# Two helices against a STAS/SEC14 domain: a mutation-by-mutation account

The target is a STAS/SEC14 domain-containing protein from Bacteroidota, and the sequence shown may be one domain of it.

Target sequence: MILPEHKIKEIVDWLGTGMLVFYHKETGDVLYHPDPDNPYFEPELWQDQIDEIEKDRDKYLKFESMDSRQSFKVMEHFADSLSDLKFKGMLYDRLSRKKPFQNFKMLVESSDYRQDWFDFRDNASIEWMKEQLEGYE

The binder is a 71-residue minibinder, built as two helices joined by a loop rich in aspartate and glycine.

Starting binder sequence: NEEEEEEEEEEEEIEKKLIKAIRVRLRYLKALLKNDDDDGDDDDFLFYIIDNIIEKIRDTLEELEELRKKQ

Backbone model:
């Protein structure tokens, strides 16, 4: 199955915020809500989306966000991709500390590599979405 | 003319979608911030997600501003 590029972008945009994202195979509609099992889930906020999905459940493809383990690996792979050995070492040091997500983010986003990280992260999200899509084939 | 009217209707629909996306993300962000009092120290990834939501809100606001400049 091949999705239009603007739908790939729409799905990935919501996946980047920790959502479950649902794509209707026939209409192309994109719906989203957090995992209902999360402690911060508020049914009042999302029930309309859930109800819409349930009406036509067999026609929706479900995409999951990266979890913390996957997201950490993307950060490691980004650090691995750099030829700047000094900055690579600084990134690995931040990933080895407590609060590695915030520490990695603060370092890379204040650096000359900020846009490289955003591009890498976005591409990893697209590849994760495509992996899930292949699972439905 | 009909071509201009059709273009205005399309831009209005795009604007409504952008505003809705901002509103939805803000409500979600509020929910995440209400639950930051857990006893564990697992809030690092949660704040990473929060920052990503803020980043997307900012991007969407910029898109909305660009759309309104064309009007």
């Amino acid at each position: 199955m091949i999705l239009p590029e603007h739908k790939i972008k729409e799905i990935v945009d919501w996946l980047g915020t920790g959502m479950l994202v649902f794509y209707h195979k026939e209409t192309g509609d994109v719906l989203y809500h957090p995992d209902p099992d999360n402690p911060y889930f508020e049914p009042e906020l999302w029930q309309d989306q859930i109800d819409e999905i349930e009406k036509d459940r067999d026609k929706y493809l479900k995409f999951e966000s990266m979890d913390s383990r996957q997201s950490f690996k993307v950060m490691e792979h980004f650090a691995d991709s750099l030829s700047d050995l000094k900055f690579k070492g600084m990134l690995y040091d931040r990933l080895s500390r407590k609060k590695p997500f915030q520490n990695f983010k603060m370092l890379v986003e204040s650096s000359d590599y900020r846009q490289d990280w955003f591009d890498f992260r976005d591409n990893a999200s697209i590849e994760w979405m495509k992996e899930q899509l292949e699972g439905y084939e | 003319n009909e071509e201009e009217e059709e273009e205005e209707e399309e831009e209005e629909e795009i604007e409504k979608k952008l505003i809705k996306a901002i509103r939805v993300r803000l409500r979600y962000l509020k929910a995440l911030l209400k639950n930051d009092d857990d006893d564990g120290d697992d809030d690092d990834f949660l704040f990473y997600i929060i920052d990503n939501i803020i980043e997307k809100i900012r991007d969407t606001l910029e898109e909305l501003e660009e759309l309104r400049k064309k009007q």

Every structure here, and every verdict on binding, is a computed judgement of the interface; none has been tested at the bench.

In the starting model, both helices lie against the target. On helix 1, the binder's A21, V24 and R25 sit against the target's W14, while Y28 reaches M19, P34, Y40 and W46 and hydrogen-bonds to the backbone of T17. Further along, L32 and N35 meet Y40, and K34 pairs with the acidic E42. Helix 2 begins with D44, F45, F47 and Y48 around the target's K99, F101 and Q102. It continues through I53, near T17, to E55 and K56, which form salt bridges with R121 and D13. This starting design is the first reference, and each design below carries two mutations on top of the current reference.

## 1. F45Q and E55W

If F45Q and E55W are made together, the binder is predicted to bind the target far worse than the reference, which stays unchanged. Both positions are on helix 2. F45 rests against the target's D67, S68, S71 and F101; Q45 keeps only S68 and F101. E55 holds a salt bridge with R121 and touches F118, though it sits near the like-charged E109. W55 keeps F118 and adds R114, but the salt bridge is gone. A likely reason is that the pair gives up both a greasy aromatic contact and a charge pair. The two losses can't be separated here.

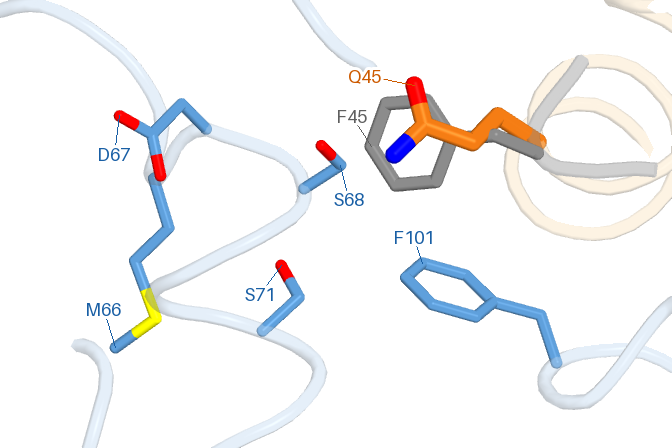
Close-up of F45Q, with the old side chain in gray, the new one in orange and the target's M66, D67, S68, S71 and F101 in blue. Each close-up shows one of several predicted models, with close polar atoms joined by dashes; the text counts only contacts that most of the models share.

## 2. N1G and D51S

N1G with D51S appears inconsequential for predicted binding, so the reference stands. N1 is at the loose start of the chain and has no steady contact with the target, before or after. D51, on helix 2, lies against the target's K105, and S51 still does. Nearby, the binder's N52 gains a hydrogen bond to R121 and E55 a salt bridge with K105, while D44 loses its hydrogen bond to the Q102 side chain. Serine gives up a negative charge beside a lysine, but the new E55 pairing may make up for it.

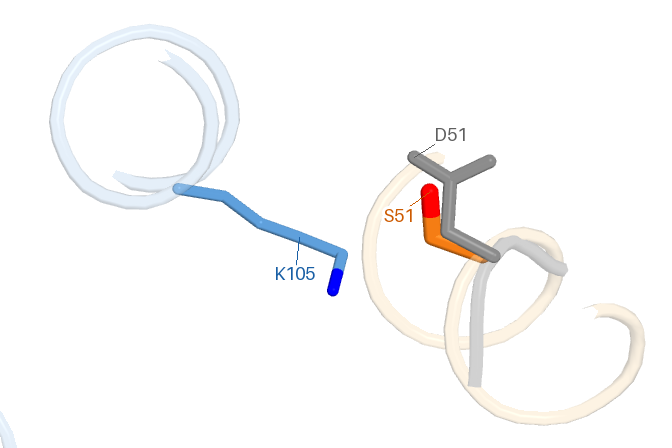
Close-up of D51S beside the target's K105.

## 3. Y28F and I53A

What the Y28F and I53A pair does to predicted binding, relative to the reference, is reduce it. The reference is kept. Y28, on helix 1, loses its hydrogen bond to the T17 backbone when it becomes phenylalanine. F28 still touches T17, M19 and P34, but no longer Y40 or W46. On helix 2, A53 stays against T17, as I53 did. R25 picks up hydrogen bonds to T17 and to the backbone of D13, and N52 one to R121, yet these don't rescue the design. Alanine's smaller side chain probably fills less space beside T17, but this design alone can't say which mutation matters more.

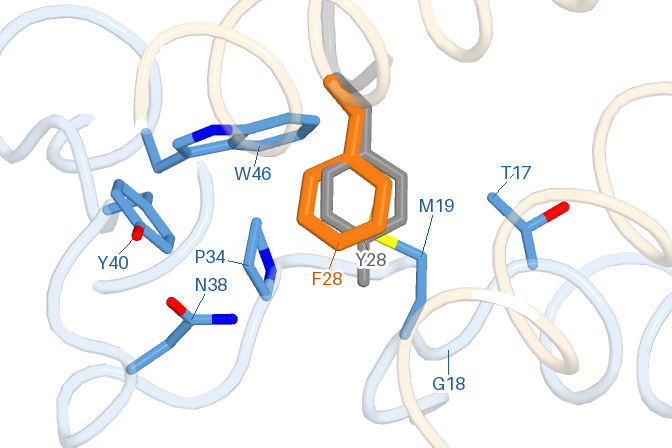
Close-up of Y28F among the target's T17, G18, M19, P34, N38, Y40 and W46.

## 4. R27M and Y28H

The variant with R27M and Y28H, modelled in complex with the target, is seemingly no different from the reference as a binder. Nothing is carried forward. Both residues are on helix 1. R27 lies against the target's L45, and M27 reaches W46 as well. Y28 gives up most of its surroundings: H28 keeps M19 but loses P34, Y40, W46 and the hydrogen bond to the T17 backbone. One reading is that methionine's greasy contact with W46 offsets part of what the histidine loses.

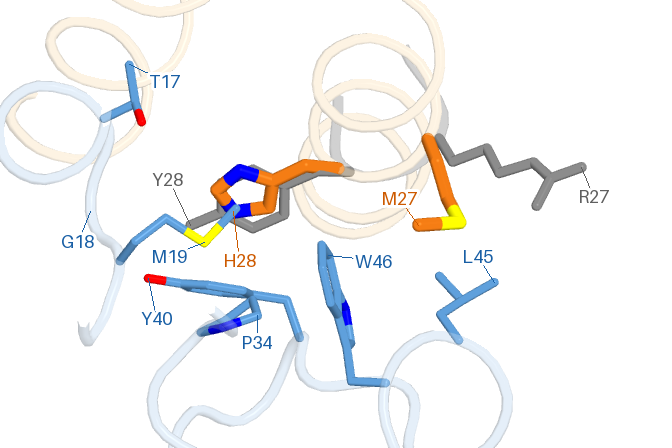
Close-up of R27M and Y28H, with the target's T17, G18, M19, P34, Y40, L45 and W46.

## 5. I49V and I53M

If I49V and I53M go ahead, the reference is expected to remain the better binder of the target. Both positions are on helix 2. I49 only grazes the target's G16, T17 and G18, and the shorter V49 loses even that. M53 still sits against T17. Elsewhere the model looks busier: R25 gains a salt bridge with D13 and a contact with T17, and R27 pairs with E42. The contacts therefore don't explain the drop well. It may be that a long, flexible methionine suits the spot by T17 less than a compact branched side chain does.

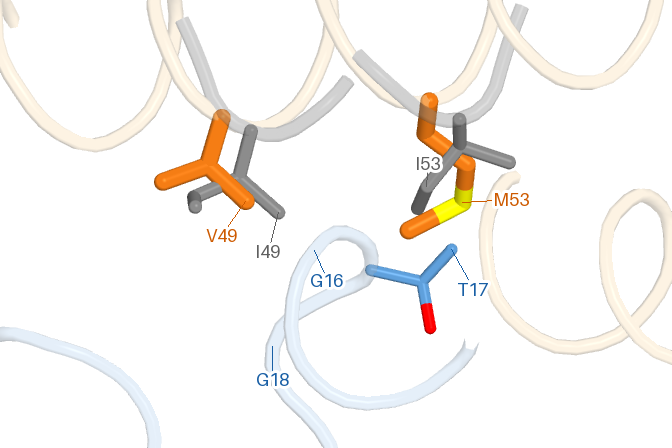
Close-up of I49V and I53M near the target's G16, T17 and G18.

## 6. L32N and F47L

If L32N and F47L are made, the binder is predicted to bind the target far worse, and the reference doesn't change. L32, on helix 1, lies on the target's Y40; N32 has no steady contact at all. F47, on helix 2, sits against Q102, and L47 only brushes it. The disturbance spreads along helix 1, where V24 and R25 both lose W14 and Y28 loses M19. V24 does gain M19, A31 gains Y40 and R27 gains a salt bridge with E42. Polar asparagine is probably a poor stand-in for leucine against an aromatic ring, though F47L may share the blame.

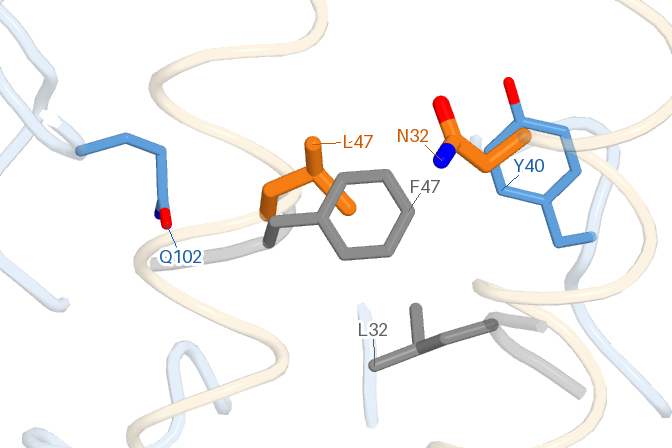
Close-up of L32N and F47L, with the target's Y40 and Q102.

## 7. N35Y and D44S

N35Y with D44S appears inconsequential for predicted binding, and the reference stays in place. N35, near the end of helix 1, touches the target's Y40; Y35 shifts to P39. The change at D44, at the start of helix 2, looks more drastic. D44 touches K99 and F101 and hydrogen-bonds to Q102 and to the backbone of F101 and Q102, while S44 has only slight contact with F101 and Q102. The contacts alone would suggest a loss. The aromatic contact Y35 makes with P39 may compensate, or D44's hydrogen bonds may count for less than they seem to.

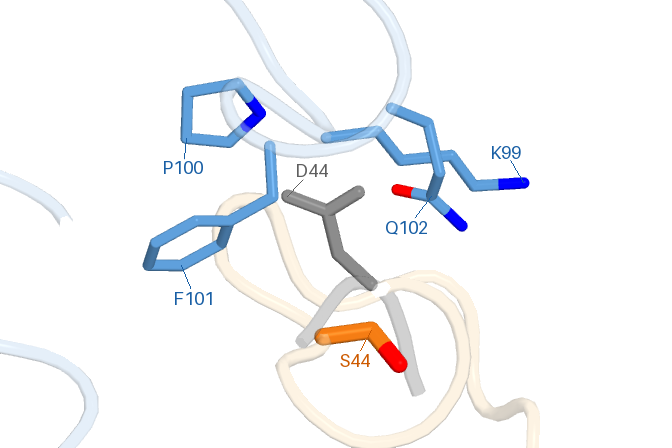
Close-up of D44S near the target's K99, P100, F101 and Q102.

## 8. R27W and E55W

What the R27W and E55W variant does to predicted binding, relative to the reference, is reduce it, so neither mutation is kept. On helix 1, R27 touches the target's L45, whereas W27 finds no steady contact. On helix 2, W55 sits against E109, R114 and F118 and hydrogen-bonds to E109, but the salt bridge E55 made with R121 is lost. New hydrogen bonds from R25 to the D13 backbone and from N52 to R121 don't turn the result around. Trading an acid for a neutral ring beside basic R121 is a plausible cost, as it was in the first design, though W27 may add its own.

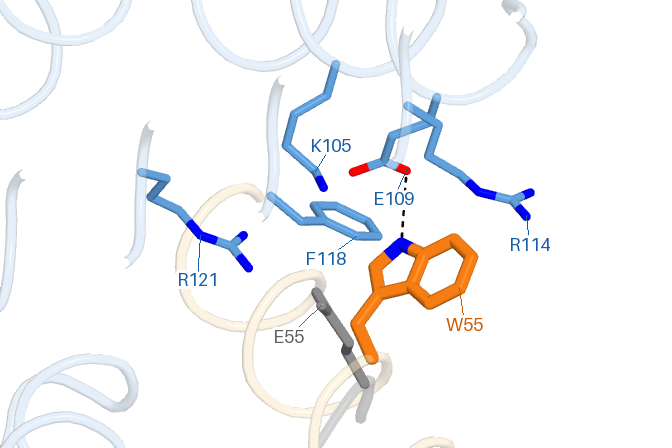
Close-up of E55W with the target's K105, E109, R114, F118 and R121.

## 9. A31S and E55R

The A31S and E55R variant, modelled in complex with the target, is seemingly no different from the reference as a binder. The reference is retained. S31, on helix 1, stays against the target's E42 just as A31 did. At position 55 on helix 2 the charge flips: R55 forms a salt bridge with E109, where E55 had one with R121, and both touch F118. R55 now has like-charged R114 and R121 close by, and Y48 loses K105, but N52 gains a hydrogen bond to R121. This patch of the target carries both charges, which probably lets either sign find a partner.

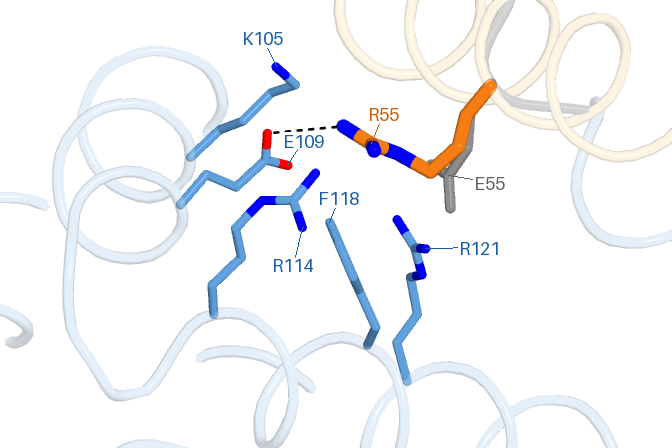
Close-up of E55R with the target's K105, E109, R114, F118 and R121.

## 10. N35K and F47H

If N35K and F47H go ahead, the reference is expected to be matched as a binder of the target, not beaten, and it stays. K35, at the end of helix 1, makes only passing contact with the target's P39 and Y40, a little less than N35 had with Y40. On helix 2, H47 stays against Q102, as F47 did, and adds a hydrogen bond to it. Histidine is both aromatic and polar, which probably suits a glutamine neighbour.

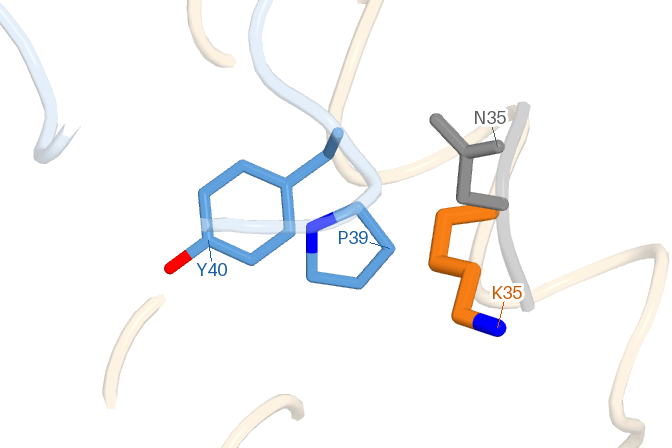
Close-up of N35K near the target's P39 and Y40.

## 11. R25S and F47Y

If R25S and F47Y are made, the binder is predicted to bind the target worse than the reference, which remains as it was. R25, on helix 1, lies against the target's W14; S25 has no steady contact. Y47, on helix 2, still touches Q102 as F47 did. The neighbours suffer too, with V24 losing W14 and E55 losing F118. Serine is probably too short to cover the tryptophan, which makes R25S the likelier cause, but F47Y isn't cleared by this design.

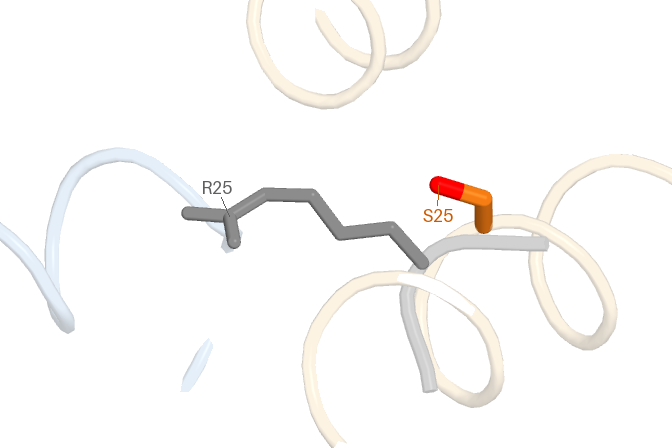
Close-up of R25S, with the old binder laid onto the new pose and no target residue close enough to be drawn.

## 12. L32Y and D44T

L32Y with D44T appears strongly detrimental to predicted binding, and the reference is unchanged. Y32, on helix 1, keeps its place against the target's Y40 and even gains a hydrogen bond to N38. On helix 2, T44 touches K99 and P100 but loses F101 and all of D44's hydrogen bonds. R25 gains a hydrogen bond to the D13 backbone, and E55 a salt bridge with K105. Since D44S cost nothing visible in an earlier pairing, suspicion leans towards L32Y. Tyrosine may simply be too large for leucine's place, although the listed contacts don't show it.

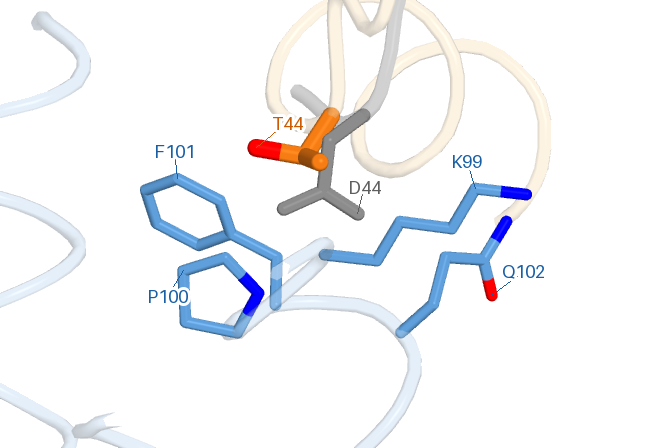
Close-up of D44T with the target's K99, P100, F101 and Q102.

## 13. A31I and K56R

What A31I and K56R do to predicted binding, relative to the reference, is essentially nothing, so they aren't carried forward. I31, on helix 1, reaches the target's Y40 as well as E42, which A31 already touched. R56, on helix 2, keeps K56's salt bridge with D13, though it now lies near like-charged K9. N52 also gains a hydrogen bond to R121. Swapping one basic residue for another probably preserves what matters at position 56.

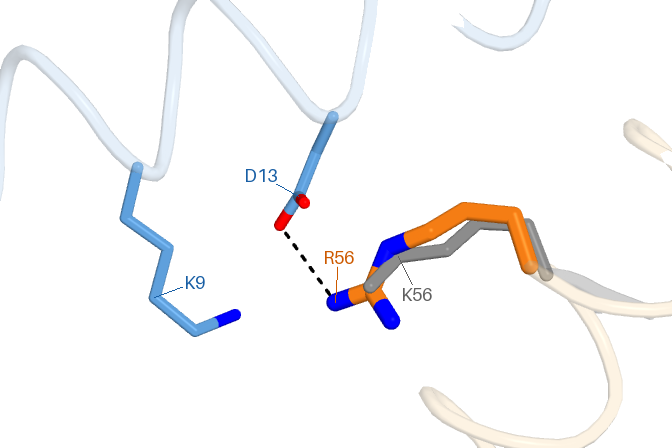
Close-up of K56R near the target's K9 and D13.

## 14. E9K and Y28F

The E9K and Y28F variant, modelled in complex with the target, is seemingly no different from the reference as a binder, and the reference holds. Position 9, early on helix 1, has no steady contact with the target in either form. F28 keeps Y28's contacts with M19, P34, Y40 and W46 and loses only the hydrogen bond to the T17 backbone. That hydrogen bond is probably not essential. It follows that I53A is the likelier culprit in the third design, where Y28F also appeared.

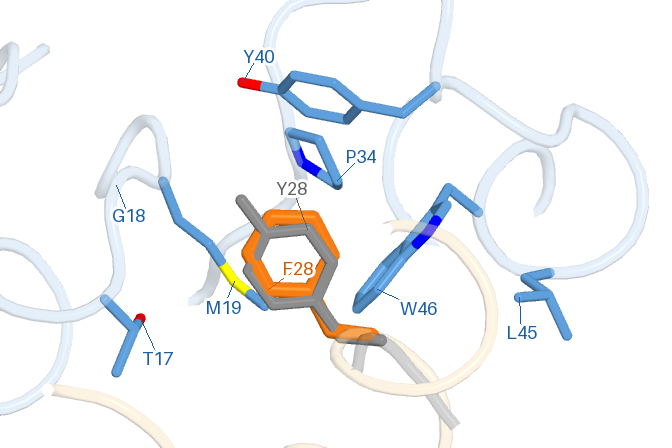
Close-up of Y28F among the target's T17, G18, M19, P34, Y40, L45 and W46.

## 15. Y48K and K56H

If Y48K and K56H go ahead, the reference is expected to remain the better binder of the target. Both are on helix 2. Y48 touches the target's M75, F101 and K105; K48 keeps F101, gains S71 and loses the other two. H56 still touches D13 but no longer forms the salt bridge K56 had. F45 loses S71, and E55 loses F118. A lysine at 48 probably sits less comfortably than a tyrosine near basic K105, while the weaker charge pairing at 56 may contribute as well.

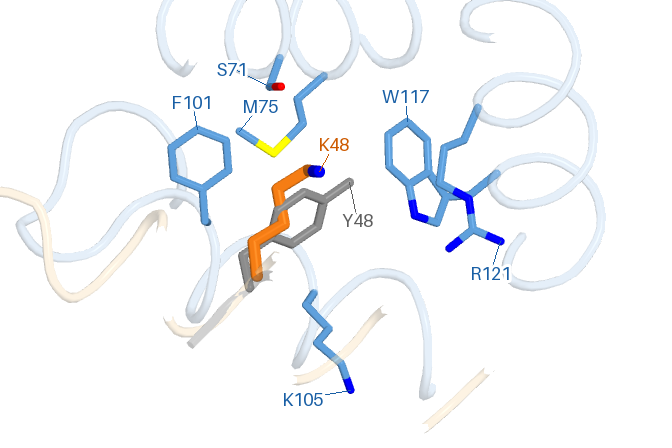
Close-up of Y48K with the target's S71, M75, F101, K105, W117 and R121.

## 16. D51S and I53V

If D51S and I53V are made, the binder is predicted to bind the target better than the reference. Both mutations are carried forward, and this design becomes the new reference. The contacts hardly show why. On helix 2, S51 stays against the target's K105 and V53 against T17, just as their predecessors did. D44 even loses its hydrogen bond to the Q102 side chain, and F45 loses S71. D51S made no visible difference when paired with N1G, so I53V is the likelier source of the gain. Valine is compact and greasy, and may suit the space by T17.

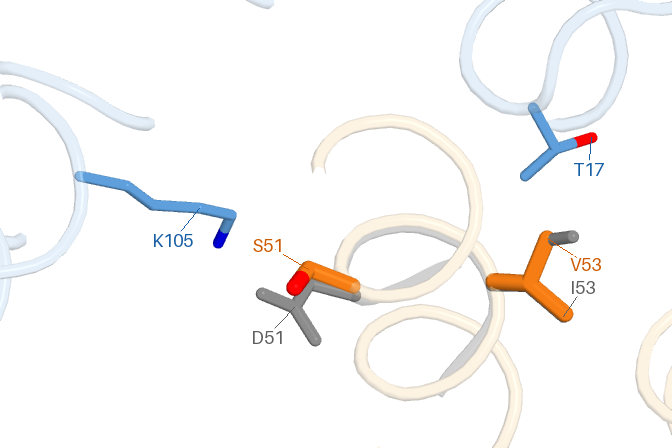
Close-up of D51S and I53V near the target's T17 and K105.

## 17. R25K and E55D

R25K with E55D appears beneficial to predicted binding. Both mutations join D51S and I53V, and this design becomes the reference. K25, on helix 1, stays against the target's W14. On helix 2, D55 keeps F118 and the salt bridge with R121 and adds one with K105, though E109 is still an unfriendly neighbour. N52 gains a hydrogen bond to K105, and K56 gains T17 and a salt bridge with D122. A few contacts go: N35 with P39, Y48 with M75 and I49 with T17. Both mutations preserve charge, and the extra pairing around D55 is the likeliest reason for the gain, though R25K can't be ruled out.

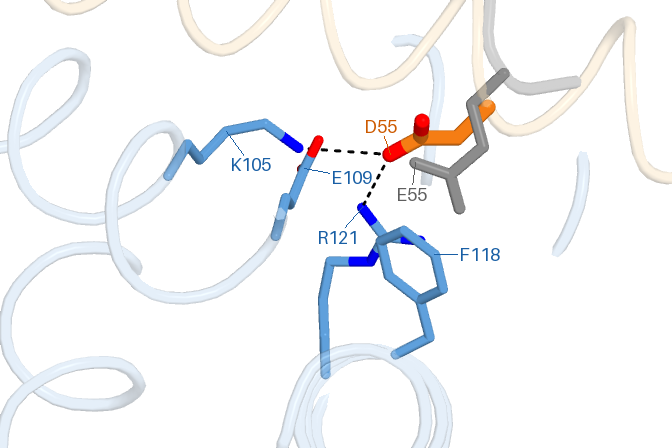
Close-up of E55D with the target's K105, E109, F118 and R121.

## Where the sequence ends up

The last reference is the best design overall, predicted to bind better than the starting design. It differs from the start by R25K, D51S, I53V and E55D.

Final binder sequence: NEEEEEEEEEEEEIEKKLIKAIRVKLRYLKALLKNDDDDGDDDDFLFYIISNVIDKIRDTLEELEELRKKQ

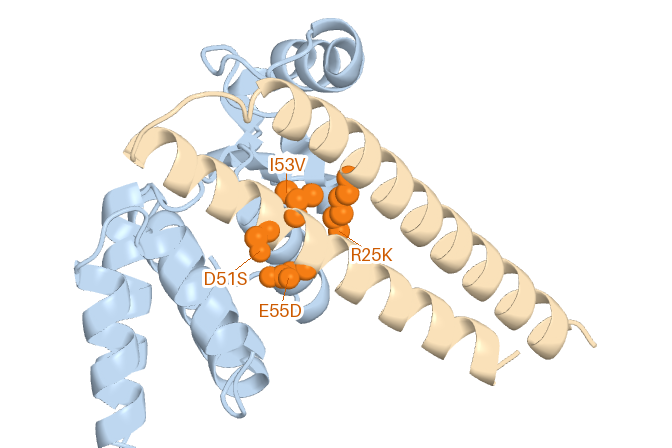
The whole final complex, with the target in pale blue, the binder in pale orange and the side chains that differ from the start as orange spheres.

## What this target wants from a binder

On helix 1, the predictions favor a long basic side chain at 25, lysine or arginine, lying against the target's W14; serine appears only in a weaker design. Position 32, facing Y40, seems to want leucine: asparagine and tyrosine both appear in designs that fall far behind, though each had a partner. Positions 28, 31 and 35 are forgiving, and Y28 can lose its hydrogen bond without visible cost. Position 27 accepts methionine, while tryptophan there is doubtful.

On helix 2, the predictions favor keeping F45 and Y48 as aromatics around F101, since glutamine and lysine there coincide with losses. At 47, beside Q102, phenylalanine and histidine both serve; leucine and tyrosine are unresolved. At 53, next to T17, valine looks best, with alanine and methionine less promising. Serine at 51 is at least harmless. D44 looks replaceable by serine, despite its many hydrogen bonds.

The charged end of helix 2 faces K105, E109, R121 and D122. Here the predictions favor a short acid at 55 and a basic residue at 56. Arginine at 55 is tolerated, but tryptophan is best avoided, as both designs carrying it fall behind. Because every design changed two residues at once, these preferences are leads for single-mutation tests, not settled rules.